Interviewer: What surface does this nanobody cover on HslO, an Hsp33 family chaperone from Lactobacillales? Here are the sequences, each numbered sequentially, with no antibody numbering scheme.

Target: ILEKMPVQFKCDCSKEKFATALIAVGIDELNAMIDEDQGAEAVCQFCNNKYHYSEEELIELRDEAIRNTKQK

Starting binder: QVQLVESGGGSAQPGGSLRLSCAVSGSRSGYRIVGWFRQAPGKQRELVARIDEETGETNYADSVKGRFTISRDNGWNTVYLQSNSLKPEDSAVYYCNVQYPLLDGAMYLEYWGQGTQVTVSS

A model of the two together, with the target as the first chain:
């Protein structure tokens, strides 16, 4: 088990990093994902890890995107 | 919403041909990469063919090179897989797949169809 985490990947992906990317996609696109797809599945191009975002998680990301626009 | 509807599956004899179609409706911002995957019972889902909407570049699994051809209509409403010289090992459920790249290609959103069965008799 010693080398499970230090596999020689150059991938720096995480659910949180991709969540930040989804927030940056914008409120309109997040609303479309919520209303039309009821979720989203994001896949890292380098390691093929899959990250599922539930409808509730997308709503939280959309709300964060809204808060970001109001604070500026 | 993005919807994918496959058709054209069915039974074939060895050496025969089938033409699979995937009707793609709905859209998101950005370009798409459209492809076909397949999964035989007890096996992992594997890439068969893909086509990049922006560049036209195609990629094929080694097991189908020279026998299968991915193509599309002029409006990108339908993507086809022409499956020639079919073998029993080509029997599988074939899935249409659409990917929307984000972060300059570091990640993508992914959508799947429900699948269409291809059976090649032994």
């Amino acid at each position: 088990i010693l080398e499970k985490m230090p596999v020689q990947f150059k991938c720096d992906c995480s659910k949180e990093k991709f969540a930040t990317a989804l927030i940056a996609v914008g409120i309109d696109e997040l609303n479309a994902m919520i209303d039309e797809d009821q979720g989203a599945e994001a896949v890292c191009q380098f390691c093929n890890n899959k990250y599922h975002y539930s409808e509730e998680e997308l709503i939280e990301l959309r709300d964060e995107a809204i808060r970001n626009t109001k604070q500026k | 919403q993005v919807q994918l509807v496959e058709s054209g599956g069915g039974s074939a004899q060895p050496g025969g041909s089938l033409r699979l179609s995937c009707a793609v409706s709905g859209s998101r911002s950005g370009y798409r990469i459209v492809g076909w995957f397949r999964q035989a019972p007890g096996k992992q889902r594997e890439l068969v063919a893909r086509i990049d909407e922006e560049t036209g570049e195609t990629n094929y699994a080694d097991s189908v090179k020279g026998r299968f051809t991915i193509s599309r209509d002029n409006g990108w409403n339908t993507v086809y897989l022409q499956s020639n010289s079919l073998k029993p090992e080509d029997s599988a459920v074939y899935y249409c797949n659409v990917q929307y790249p984000l972060l300059d290609g570091a990640m993508y959103l992914e959508y799947w169809g429900q699948g269409t069965q291809v059976t090649v008799s032994s």

Designer: It covers a helical face, with hydrophobic F18, A21, V25 and M33 and acidic E29, E36 and D37, plus a strand running through E41 and V43 toward Q45. The binder's CDR3 pairs with that strand, backbone to backbone. Every structure and outcome here is computed, and none is measured.

Interviewer: Call the best design so far the parent. True or false: L103V makes it a weaker binder.

Designer: False; predicted binding barely shifts, and the parent stays. In CDR3, L103 rests on the target's F18 and A21. The shorter valine has no reliable pose, but the tie suggests leucine's full reach is dispensable.

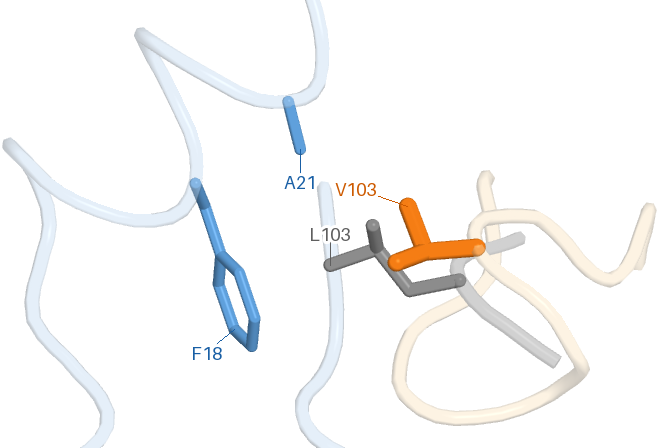
L103V near the target's F18 and A21, with the old side chain gray, the new one orange and target residues blue. Dashes in these pictures mark polar contacts in a single prediction; the text goes by what most predictions agree on, which may be fewer bonds.

Interviewer: Does Y108I damage binding?

Designer: It does; predicted binding suffers. Y108 hydrogen-bonds to the backbone of the target's V43 and lies against V43 and Q45. A flat ring may cover that surface better than branched isoleucine, though the mutant's placement is uncertain.

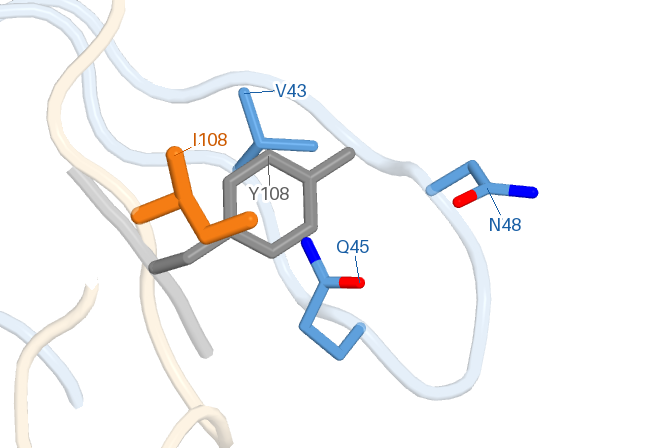
Y108I beside the target's V43, Q45 and N48.

Interviewer: How does E110L compare with the parent?

Designer: It probably underperforms. E110 pairs with the backbone of the target's E41, touches V43 and forms a salt bridge with K50. Leucine would relieve the like-charge approach to E41 but give up the bridge, which I infer matters more. The mutant's own contacts are unresolved.

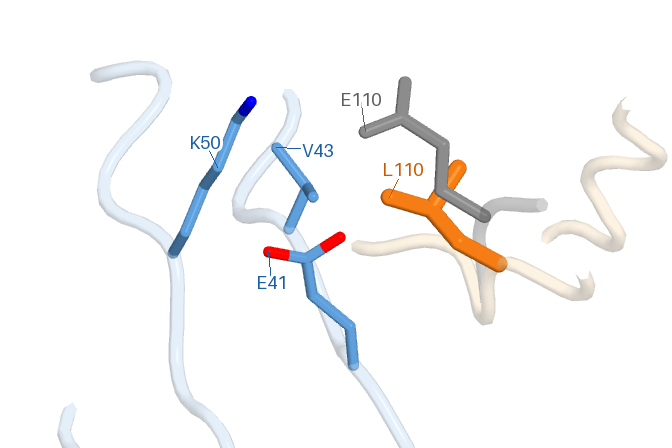
E110L with the target's E41, V43 and K50.

Interviewer: Does G105P+Y108K sacrifice binding strength?

Designer: Yes, predicted strength drops. G105 only grazes the target's Q45, but proline would stiffen the loop, while lysine removes the ring lying on V43 and Q45. With no dependable pose, either edit could be responsible.

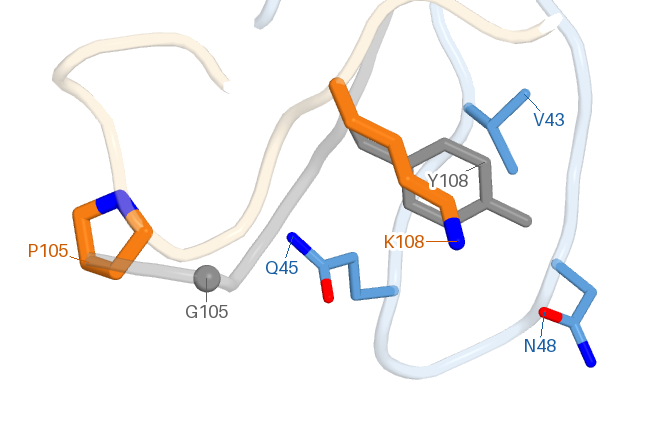
G105P+Y108K near the target's V43, Q45 and N48.

Interviewer: True or false: L103F+L109V weakens the binder.

Designer: True, it is predicted to be weaker. Phenylalanine adds bulk where L103 meets the target's F18 and A21, and valine shortens L109, which sits against A42. Crowding or lost reach could explain it, but the model can't place this mutant securely.

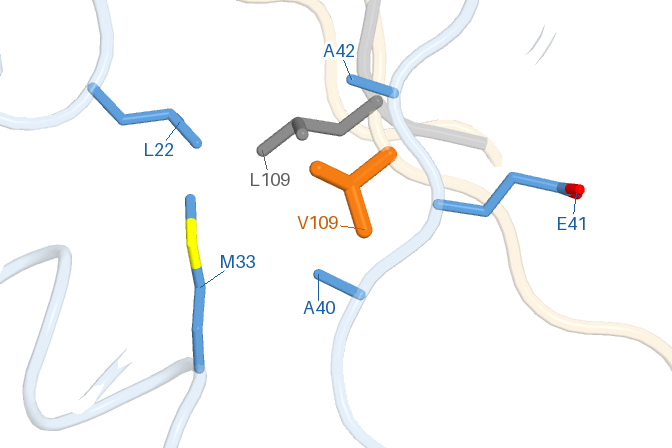
L109V among the target's L22, M33, A40, E41 and A42.

Interviewer: Assess whether Y108V+Y111W harms binding.

Designer: It doesn't; computed binding is stable, and the parent remains. The edits replace the ring on the target's V43 and Q45 and enlarge Y111, which hydrogen-bonds to D37. The new contacts are unknown. Tryptophan might offset a cost from valine, or a ring at 108 may not be essential.

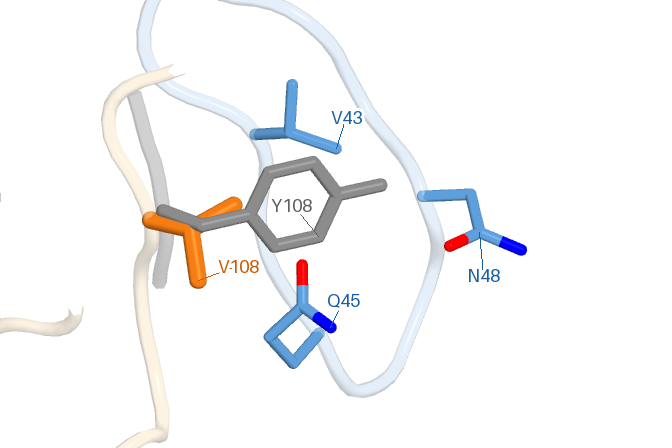
Y108V alongside the target's V43, Q45 and N48.

Interviewer: How does A106Q+Y108F measure up?

Designer: It probably outperforms the parent, and replaces it. Q106 keeps alanine's backbone bond to the target's Q45, while its longer, polar side chain hydrogen-bonds to K17 and leans on F46. F108 retains the backbone bond and packing with V43, though not the Q45 contact. Glutamine's reach is a plausible cause, but neither edit appears alone.

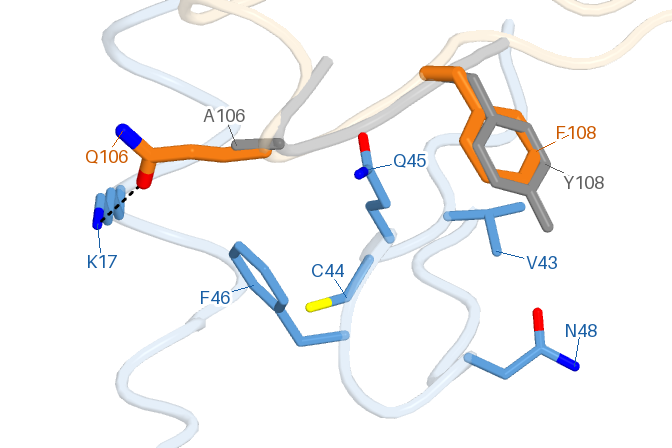
A106Q+Y108F with the target's K17, V43, C44, Q45, F46 and N48.

Interviewer: Does T55Y, in CDR2, cost any strength?

Designer: No, predicted strength improves, so Y55 is carried forward. Neither threonine nor tyrosine touches the target consistently, so the contacts don't explain the gain.

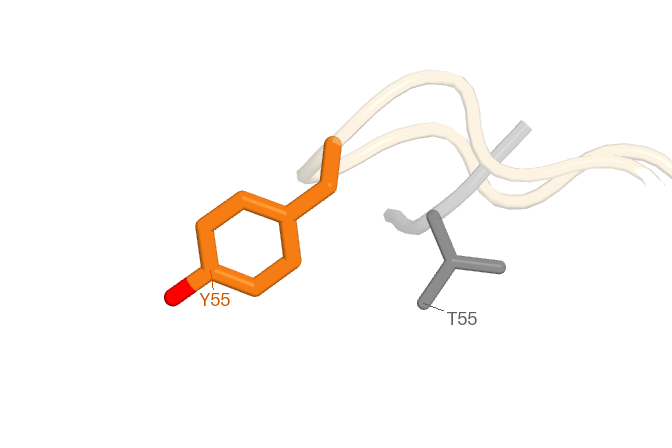
T55Y, with no target residue close enough to draw.

Interviewer: True or false: S29F makes a weaker binder.

Designer: False, it is modelled as stronger and becomes the parent. In CDR1, S29 makes a hydrogen bond involving backbone with the target's E29. F29 instead settles against V25, and covering that hydrophobic side chain with a ring seems worth more than the bond.

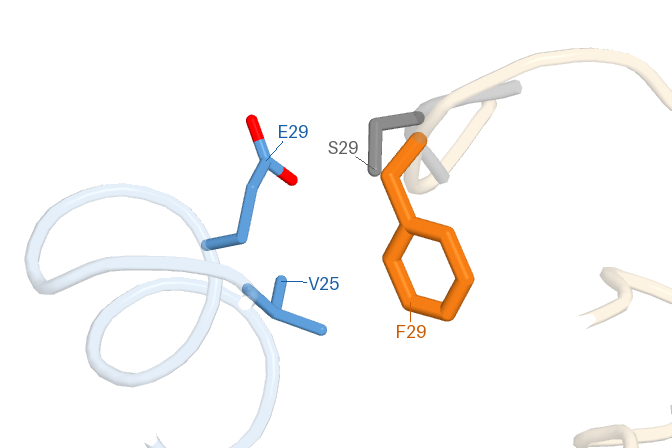
S29F next to the target's V25 and E29.

Interviewer: Is R28K+F108S damaging?

Designer: It is; predicted binding suffers. In this parent, R28 lies on the target's M33 and forms salt bridges with E36 and D37. Lysine keeps the charge but holds no lasting contact, perhaps because it lacks arginine's broad, forked tip. S108 preserves the backbone bond to V43 and hydrogen-bonds to Q45, but loses the ring's packing on both.

Elsewhere, the binder's V2 takes over Q1's bond to E36 and F29 gains E29 and M33, while L109 leaves A42 and Y111 loses its bond to D37. I can't divide the blame between the edits.

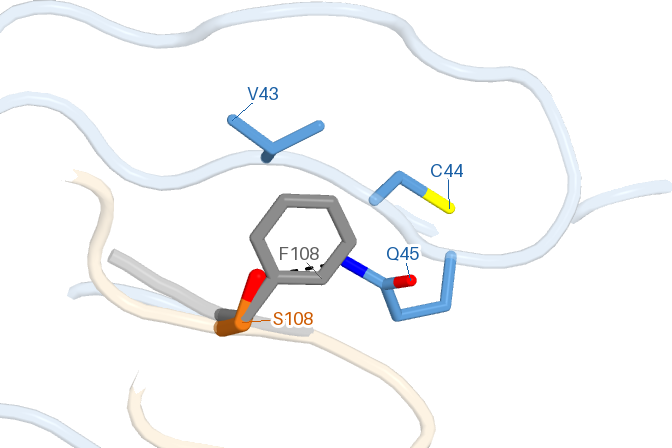
F108S beside the target's V43, C44 and Q45.

Interviewer: Evaluate I33Y against the parent.

Designer: It probably underperforms by a wide margin. The binder's I33, in CDR1, has no regular target contact, and the mutant has no trustworthy pose. Tyrosine might disturb the binder's own loops, but the contacts offer no explanation.

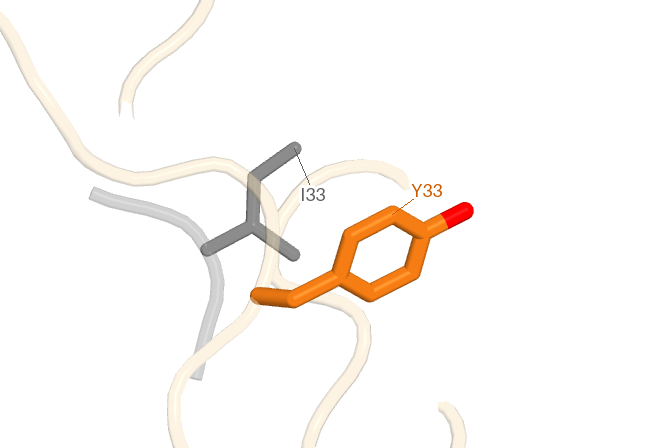
I33Y, with no target residue within drawing range.

Interviewer: Does Q99L+L103D give up binding strength?

Designer: No, computed strength improves, and this is the new parent. In CDR3, Q99 has no stable target contact, whereas L99 packs against the target's Q45. L103 by now touches K17, F18 and A21, and aspartate lets go of them.

The binder's L102 shifts from V25 onto F18 and L22, and F29 adds E29, although Q106 loses its K17 bond and F108 its packing on V43. The loop may benefit from seating L102 on the hydrophobic patch, but neither edit can take sole credit.

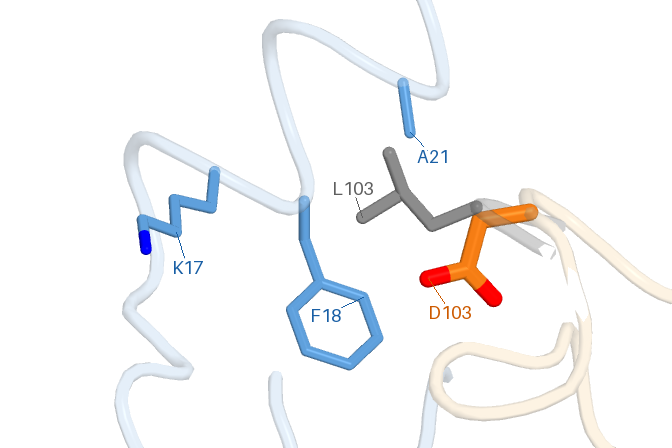
L103D near the target's K17, F18 and A21.

Interviewer: True or false: M107E weakens binding.

Designer: True, it is predicted to be much weaker. M107 lies against the target's K17 and F18, and glutamate keeps only F18, forming no salt bridge with the lysine. A charge is probably costly where flexible, nonpolar methionine covers an aromatic ring.

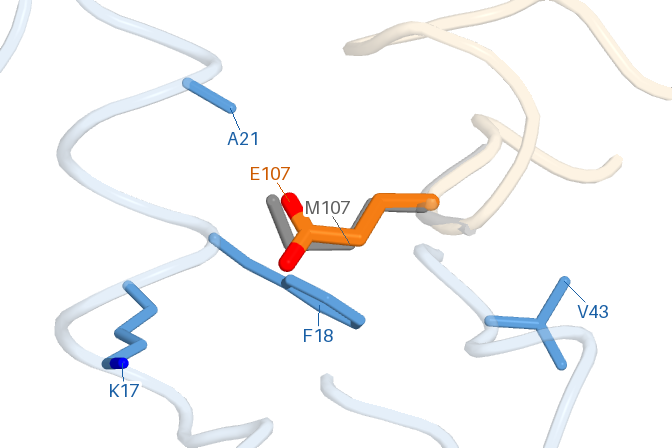
M107E with the target's K17, F18, A21 and V43.

Interviewer: Assess whether L109Y hurts.

Designer: It does; modelled binding suffers badly. L109 now rests on the target's M33, between helix and strand. Tyrosine may be too large for that space, although without a firm pose that is only an inference.

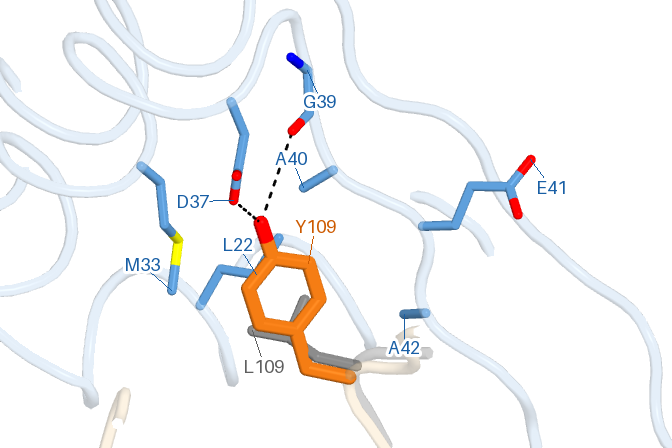
L109Y among the target's L22, M33, D37, G39, A40, E41 and A42.

Interviewer: Where does G105N+Y111F stand against the parent?

Designer: Probably far below it. Phenylalanine lacks the hydroxyl Y111 can offer the target's D37; the hydrogen bond goes, and the ring hardly reaches that residue. G105 brushes Q45 and F46, and asparagine brushes only Q45. The binder's R28 also slips off M33, and L99 off Q45. The missing bond is a likely cause, but losing glycine's flexibility could matter too.

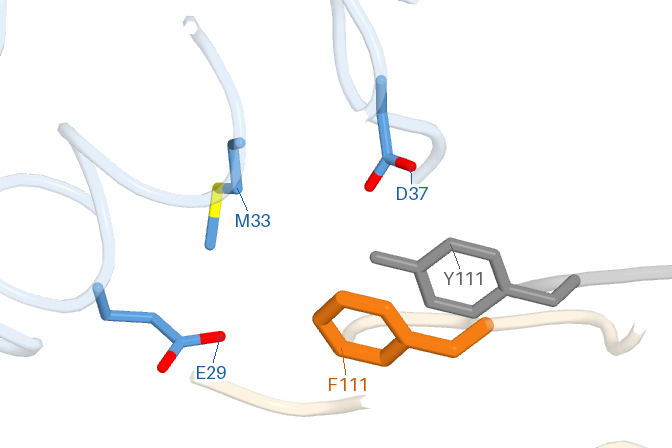
Y111F near the target's E29, M33 and D37.

Interviewer: Does E110K sacrifice strength?

Designer: Yes, a great deal of predicted strength. E110 still pairs with the target's strand at E41, touches V43 and bridges to K50. The mutant's pose is uncertain, but lysine would face K50 with a like charge. Together with E110L, this suggests the position needs its acid.

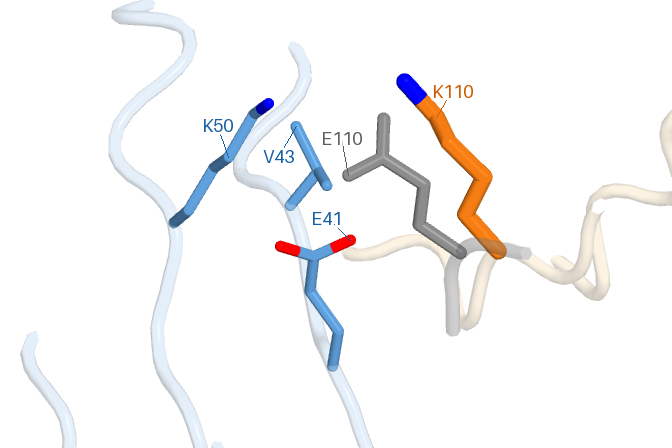
E110K with the target's E41, V43 and K50.

Interviewer: True or false: L102N makes the binder weaker.

Designer: True, by the prediction. L102 covers the target's F18 and L22, while polar asparagine merely skims A21. The binder's M107 picks up A21, L22 and A42, apparently without making up the loss. F29 also loses E29, L99 loses Q45, and Q106 loses a hydrogen bond it makes to D12 in the parent.

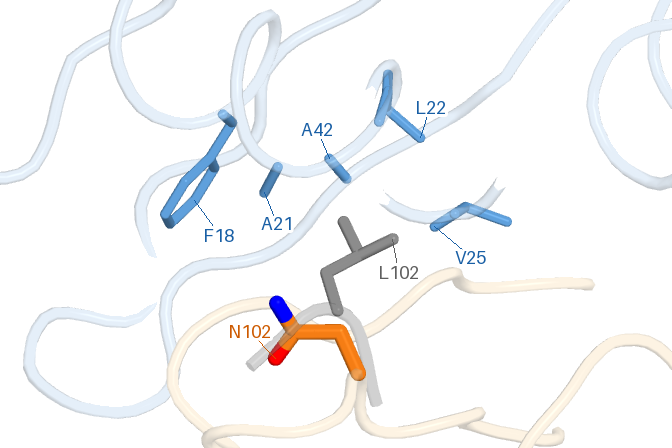
L102N near the target's F18, A21, L22, V25 and A42.

Interviewer: Which design is best overall?

Designer: The one carrying S29F+T55Y+Q99L+L103D+A106Q+Y108F. It is predicted to bind far better than the start, with a confidently modelled interface.

Its sequence: QVQLVESGGGSAQPGGSLRLSCAVSGSRFGYRIVGWFRQAPGKQRELVARIDEEYGETNYADSVKGRFTISRDNGWNTVYLQSNSLKPEDSAVYYCNVLYPLDDGQMFLEYWGQGTQVTVSS

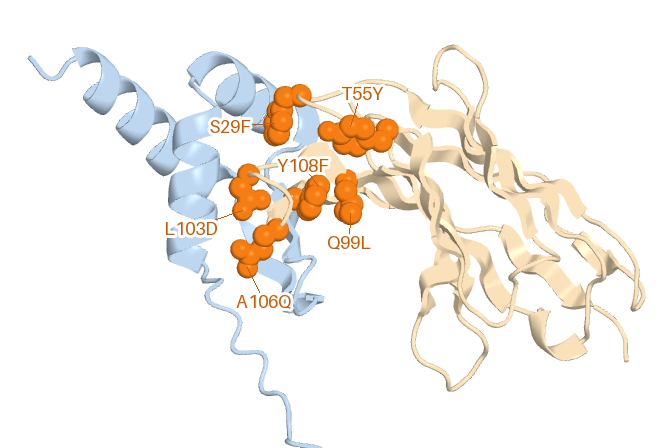
The whole final complex, with the target pale blue, the binder pale orange and side chains that differ from the start as orange spheres.

Interviewer: So what does this target want from a binder?

Designer: The predictions favor a CDR3 whose backbone pairs with the target's Q45, V43 and E41 through binder positions 106, 108 and 110. Around that, they favor nonpolar cover: L102 and M107 on the F18 patch, L109 on M33 and the binder's F29 on V25. They also favor an acid at 110 facing K50.

Support is less direct for residues changed only in pairs: R28 against the target's E36 and D37, Y111 bonding to D37, Q106 reaching D12 and F46, and L99 on Q45. A ring at 108 suits the surface at Q45, though it may not be essential. Position 103 need not be hydrophobic, at least alongside L99, and the benefit of Y55 is unexplained.

They argue against asparagine at 102, glutamate at 107, isoleucine at 108, losing or reversing the charge at 110, and the bulk of tyrosine at binder positions 33 or 109.